Q: The target is a phage protein: MATQKQVEYVMSLQEQLELEDCEKYTDEQIKAMSHKEVSNVIENYKTSIRNEELYDECMSFGLPNC

The starting antibody Fv is: VH: QVQLVQSGAEVKKPGSSVKVSCKASGGILSVFIHSWVRQAPGQGLEWMGWIFPRRRDTNYAQKFQGRVIITADESSNTAYMELNSLKSEDTAVYYCAKELLGEDEDDDGRHYTYTMIWGQGTMVTVSS VL: DIVLTQTPLSLPVSLGDQASISCRSSQSFLYSNGYSSVHWYLQKPGQSPKLLIYKNSLLESGVPDRFSGSGSGTDFTLKISRVEAEDLGVYFCSQALEPFTITFGAGTKLELK

Modelled complex:
């Protein structure tokens, strides 16, 4: 099952993404995840953070061909 | 991986409106751009617009500006496309699609987007 | 606005043939950072389009290596080294321009002779 460090990391990523409450996993939900499940959530969140960074870069430059 | 499941087929009269839904599963909809693309029978693909729900940004193809409204509901993880003042030439399959942004490592940070995941499509038939 | 011109519009083949599909972008000059990439989709009869090749030449996961993509500037090509029955359908190229507006080519129908 998820370790306390994994639970804390998921929670921090949810705050970094500024997810709405309805979009977040609760502490209990994360604790119940297998190691594979929680790893997949972490990877998905990190991909989402990168995607938002690329969007903001593209919109701020005005002229990268994106 | 994310799956996009769209609402069912619709038959509409000219002058009415249609609202097609696109529910994401296996990922969070609000943190990616989602496009809407249509395909008239026997025709090619026509991009209609996109939404980035987290940034509250939309962009519509000029052809559809004033007739299309793209929205999202974060609580249901669902995007919507509404097309107003329907005409017979609006008869088409309507797709939602998840876009992925990338950066070309070999160029001067050039950004690109491509349609990674497509919904199954929603047939909208406009007839009198 | 970008126009993507695909040739041919119809490509009749026998199974086992090589196939080559062209996509040409009307964008003669990009912004200061070069030309935009082209992406390729296959739409099989009765299905939604599926990503096949992205960034000109990178194969999407699960796409067999008989597919290849190439191109530079405004000219892009998709090749199939040996056509199989599951390759039949309509191939679309696409290109995006700021802010993420998307254009598709008209499509190339790969069909049996």
């Amino acid at each position: 099952m998820a370790t306390q460090k994994q639970v804390e990391y998921v929670m921090s990523l949810q705050e970094q993404l500024e997810l709405e409450d309805c979009e977040k996993y609760t502490d209990e939900q994360i604790k119940a995840m297998s190691h594979k499940e929680v790893s997949n959530v972490i990877e998905n969140y990190k991909t989402s953070i990168r995607n938002e960074e690329l969007y903001d870069e593209c919109m701020s430059f005005g002229l990268p061909n994106c | 991986q994310v799956q996009l499941v769209q609402s069912g087929a619709e038959v509409k009269k000219p002058g009415s409106s249609v609202k097609v839904s696109c529910k994401a599963s296996g990922g969070i909809l609000s943190v990616f751009i989602h496009s809407w693309v249509r395909q008239a029978p026997g025709q090619g693909l026509e991009w209609m617009g996109w939404i980035f729900p987290r940034r509250r940004d939309t962009n519509y193809a000029q052809k559809f500006q004033g007739r299309v409204i793209i929205t999202a509901d974060e609580s249901s993880n669902t995007a919507y496309m509404e097309l107003n003042s329907l005409k017979s030439e609006d008869t088409a399959v309507y797709y939602c699609a998840k876009e992925l942004l990338g950066e070309d490592e070999d160029d001067d940070g050039r950004h690109y987007t491509y349609t990674m995941i497509w919904g199954q499509g929603t047939m909208v038939t406009v007839s009198s | 606005d970008i126009v993507l011109t695909q040739t041919p519009l119809s490509l009749p083949v026998s199974l086992g043939d090589q196939a080559s599909i062209s996509c040409r972008s009307s964008q003669s000059f990009l912004y200061s950072n070069g030309y935009s990439s082209v992406h390729w989709y296959l739409q099989k009869p009765g299905q939604s389009p599926k990503l096949l090749i992205y960034k000109n030449s990178l194969l999407e996961s699960g796409v067999p290596d008989r597919f290849s993509g190439s191109g530079s500037g405004t000219d892009f090509t998709l090749k199939i080294s040996r056509v199989e029955a599951e390759d039949l359908g309509v191939y679309f190229c696409s290109q995006a321009l700021e802010p993420f507006t998307i254009t598709f080519g008209a499509g190339t129908k790969l069909e049996l002779k």

Every structure and binding effect here is a computer prediction, not a measurement.

Numbering sequentially along the heavy (HC) and light (LC) chains, what do HC F32L, HC D57G and LC S36G do?

A: They bring a large predicted loss. HC Phe32 originally lies against target Ser48 and Asn51, HC Asp57 hydrogen-bonds to target Tyr55, and LC Ser36 has no stable contact. The variant cannot be placed reliably, and no single edit can be blamed.

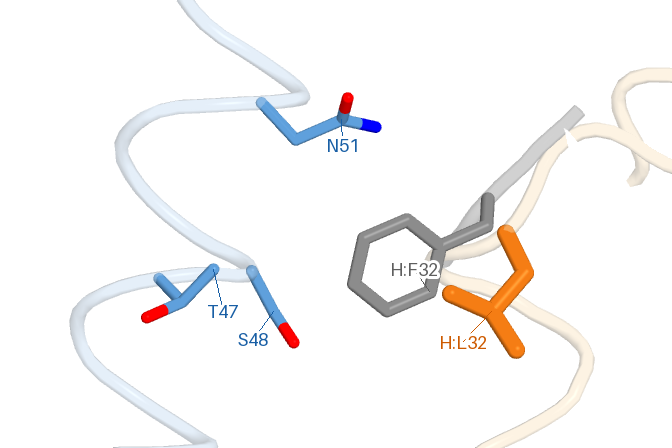
HC F32L beside target Thr47, Ser48 and Asn51, with the old side chain gray, the new orange and the target blue. The close-ups each come from a single predicted structure, whose polar contacts are dashed; a bond that most other predictions lack is treated as absent in the text.

Q: What about HC R55M with HC Y112H?

A: This design badly underperforms in silico, leaving its position uncertain. HC Arg55 forms salt bridges with target Glu52 and Asp56, which neutral methionine cannot do. That seems the likelier cause, since HC Tyr112 has no consistent target contact.

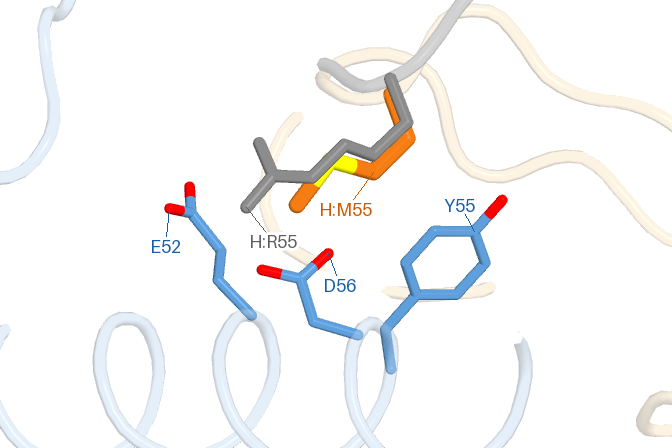
HC R55M near target Glu52, Tyr55 and Asp56.

Q: And HC I33L with HC D57W?

A: The predicted loss is again large, with no dependable pose. Both original residues touch target Tyr55. Tryptophan may crowd that ring while removing aspartate's hydrogen bond, though the reshaped HC 33 could also contribute.

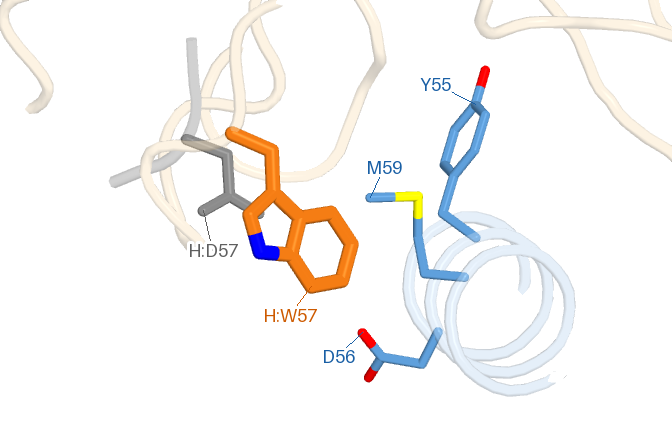
HC D57W near target Tyr55, Asp56 and Met59.

Q: How do HC F52Y and LC F100L fare?

A: They give a predicted gain, and this design becomes the incumbent. HC Tyr52 keeps an aromatic ring against target Tyr55 and adds a hydroxyl. LC Phe100 reaches target Tyr55, Cys58, Met59 and Cys66, whereas the smaller leucine here retains only Tyr55. These contacts do not explain the gain.

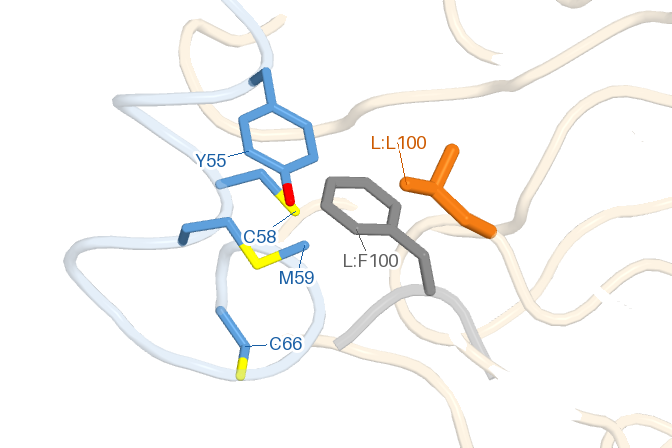
LC F100L among target Tyr55, Cys58, Met59 and Cys66.

Q: What happens with LC Y31W and LC N33F?

A: The pair underperforms the incumbent in silico. LC 31 trades target Pro64 for Asn65, while LC 33 goes from grazing Asn65 to resting against target Phe61. Both rings find partners, so the reason for the loss is unclear.

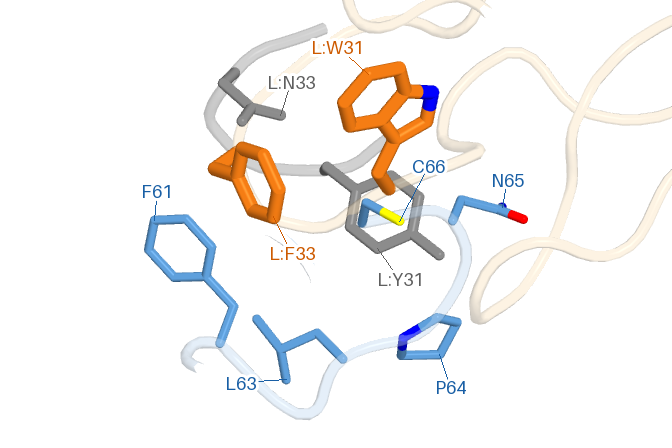
LC Y31W and LC N33F near target Phe61, Pro64 and Asn65.

Q: And LC N33L with LC L100R?

A: That is a predicted loss. LC Leu33 finds no lasting partner, and LC 100 moves from target Tyr55 to Met59. A charged arginine probably suits this largely hydrophobic patch less well than leucine.

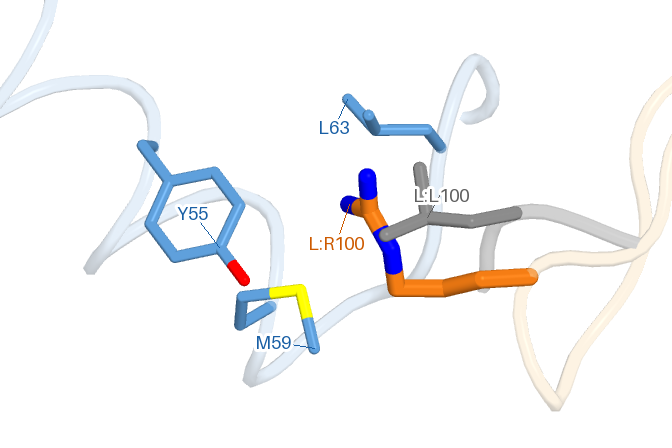
LC L100R near target Tyr55, Met59 and Leu63.

Q: What comes of HC R54N, HC E103F and LC P99Y?

A: The design outperforms the incumbent in silico and replaces it. HC 54 exchanges a salt bridge to target Glu23 and a hydrogen bond to the Glu18 backbone for hydrogen bonds to target Glu52 and the Leu17 backbone. HC Phe103 still touches target Leu54 but removes a negative charge near target Glu57. LC Tyr99 keeps target Pro64 and adds Met59. Reduced repulsion and broader packing may both help, but their effects cannot be separated.

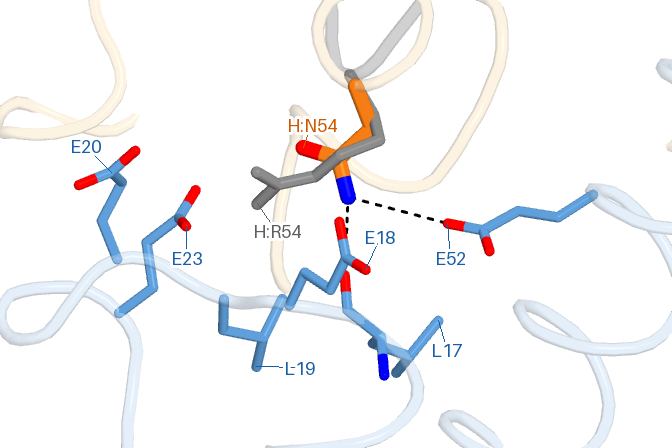
HC R54N near target Leu17, Glu18, Glu23 and Glu52.

Q: How about HC L101A with LC Y99W?

A: A large predicted loss follows, and no trustworthy pose emerges. HC Leu101 nestles against target Leu54 and Tyr55 while its backbone hydrogen-bonds to target Asn51. Alanine may leave a gap there, and tryptophan may be too bulky where LC Tyr99 meets target Met59 and Pro64.

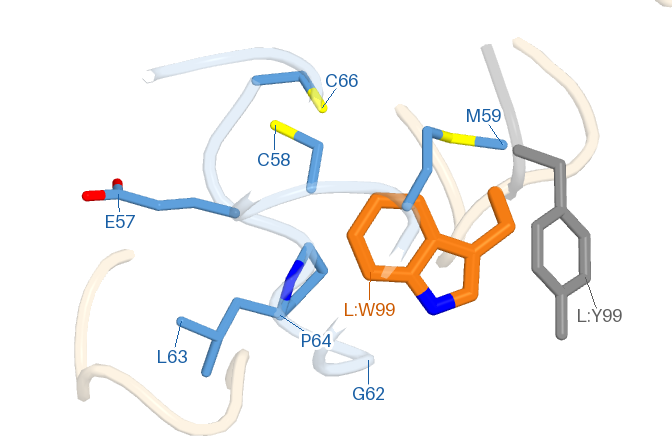
LC Y99W near target Cys58, Met59 and Pro64.

Q: What do HC H111N and LC G34F do?

A: They underperform by a wide margin in silico. HC His111 touches target Leu54 and Cys58 and hydrogen-bonds to Glu57; asparagine loses all of this. LC 34, previously unengaged, now meets target Phe61, Leu63 and Cys66. The binder shifts, perhaps because an anchor is gone or because the new ring draws it elsewhere.

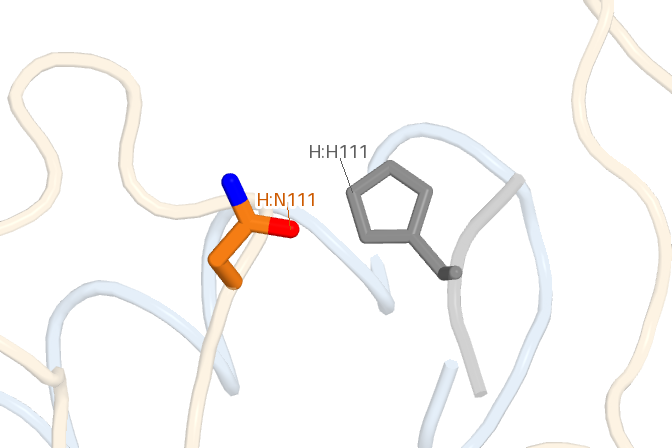
HC H111N, with no target residue close enough to draw.

Q: And HC N54K with HC R55K?

A: This is a predicted gain, and both edits carry forward. HC Lys54 replaces asparagine's hydrogen bonds with salt bridges to target Glu18 and Glu52, and lies against target Leu17. HC Lys55 preserves arginine's bridges to target Glu52 and Asp56. Lysines plausibly suit this acidic patch, though charge may not be everything, since an earlier improved design drops arginine at HC 54.

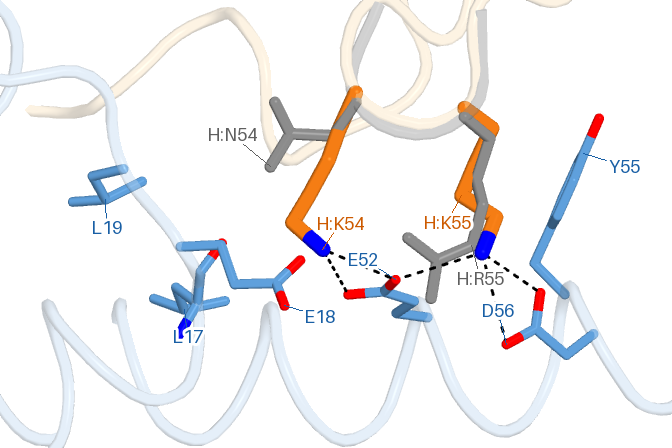
HC N54K and HC R55K near target Leu17, Glu18, Glu52 and Asp56.

Q: What is the effect of HC G109D and HC R110Y?

A: The design underperforms in silico. HC Gly109 has no stable contact, HC Arg110 only brushes target Asn65, and neither replacement engages the target. HC Trp50 and HC Asp57 lose packing against target Tyr55, suggesting an indirect effect of loop shape.

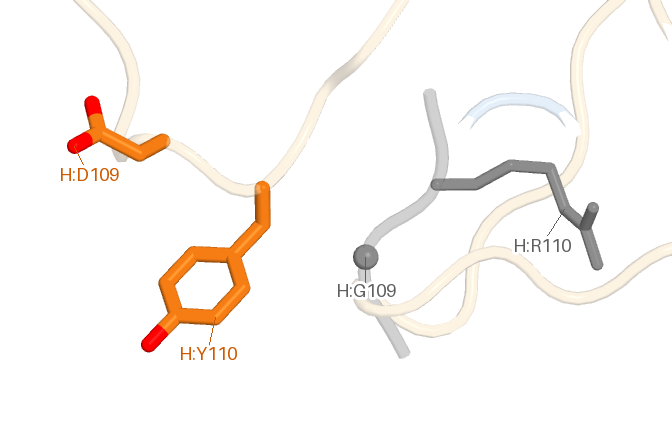
HC G109D and HC R110Y, with no target residue within drawing range.

Q: How do HC Y52K and HC K55Q compare?

A: They produce a large predicted loss, and the complex cannot be modelled with confidence. The edits remove a ring beside target Tyr55 and the charge that pairs with target Glu52 and Asp56. Either could matter, although both designs that neutralize HC 55 fare poorly.

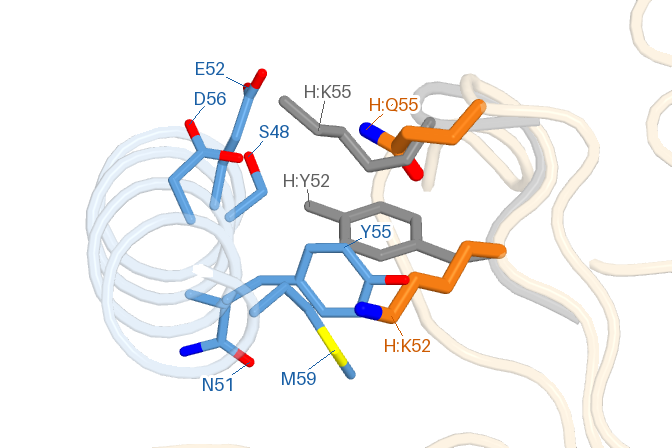
HC Y52K and HC K55Q near target Glu52, Tyr55 and Asp56.

Q: What about HC L101I with HC H111I?

A: Predicted binding is about level, so the incumbent stays. HC Ile101 preserves leucine's backbone hydrogen bond to target Asn51 and its contact with Leu54 and Tyr55. HC Ile111 gives up hydrogen bonds to target Leu54 and Glu57, keeps Cys58, and gains Cys66 plus a backbone bond to Asn65. The new contacts may offset those lost.

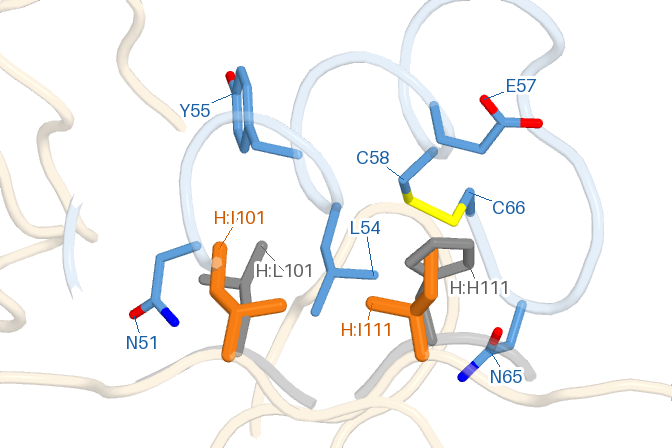
HC L101I and HC H111I near target Asn51, Leu54, Tyr55, Cys58 and Cys66.

Q: And HC V31L with LC N56A?

A: There is essentially no predicted change, and neither edit is kept. HC Val31 touches target Ser48, and leucine also reaches target Leu17, Leu19 and Tyr45. LC 56 stays unengaged. Meanwhile HC Lys54 loses its salt bridge to target Glu18, which may cancel any benefit from the extra packing.

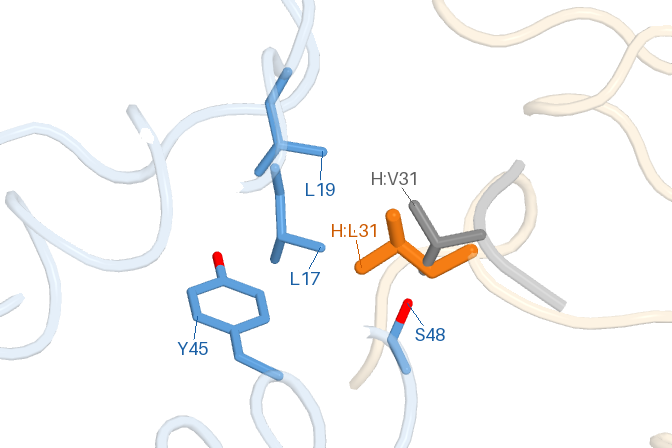
HC V31L among target Leu17, Leu19, Tyr45 and Ser48.

Q: What results from HC L100H and LC Y99V?

A: The design strongly underperforms in silico. HC 100 skims target Thr47 and Asn51 before and after, and LC 99 still meets target Met59, so the local contacts offer little explanation. Elsewhere, HC Phe32 loses target Thr47 and Asn51, hinting that histidine may disturb its neighbours.

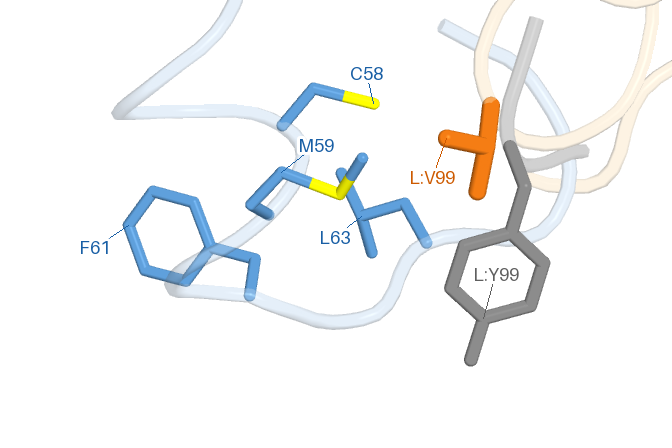
LC Y99V near target Cys58, Met59, Phe61 and Leu63.

Q: Which design is best overall?

A: The incumbent carrying HC F52Y, R54K, R55K and E103F with LC P99Y and F100L. It shows a large predicted gain over the start, with a confidently modelled interface.

Its sequence is: VH: QVQLVQSGAEVKKPGSSVKVSCKASGGILSVFIHSWVRQAPGQGLEWMGWIYPKKRDTNYAQKFQGRVIITADESSNTAYMELNSLKSEDTAVYYCAKELLGFDEDDDGRHYTYTMIWGQGTMVTVSS VL: DIVLTQTPLSLPVSLGDQASISCRSSQSFLYSNGYSSVHWYLQKPGQSPKLLIYKNSLLESGVPDRFSGSGSGTDFTLKISRVEAEDLGVYFCSQALEYLTITFGAGTKLELK

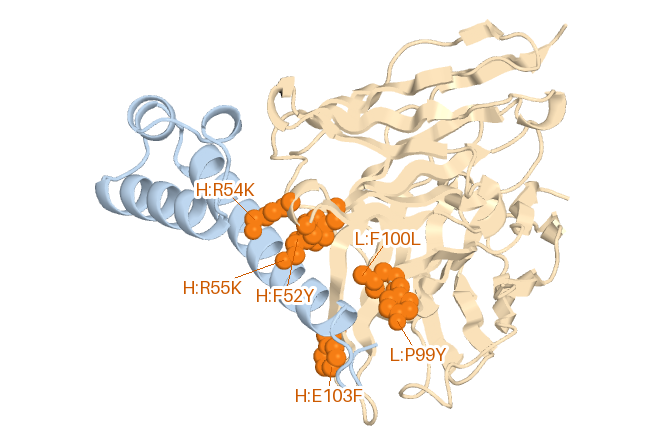
The final complex, with the target pale blue, the binder pale orange and side chains that differ from the start as orange spheres.

Q: What does this target want from a binder?

A: The predictions favor surrounding target Tyr55 with hydrophobic and aromatic side chains: HC Ile33, HC Trp50, HC Tyr52, leucine or isoleucine at HC 101, and LC Leu100, with HC Asp57 supplying a hydrogen bond. They also favor lysines at HC 54 and 55 facing target Glu18, Glu52 and Asp56. Around that core, the best design has HC Phe32 along target Ser48 and Asn51, HC His111 reaching target Glu57 and Cys58, LC Tyr99 on target Met59, and an uncharged HC 103.

They disfavor neutralizing HC 55, placing positive charge at HC 52 or LC 100, shrinking HC 101, and putting glycine or tryptophan at HC 57. Extra aromatic rings aimed at the target's tail, from Phe61 to Cys66, bring no reliable predicted gain. Because every design combines edits, each single-position preference remains an inference.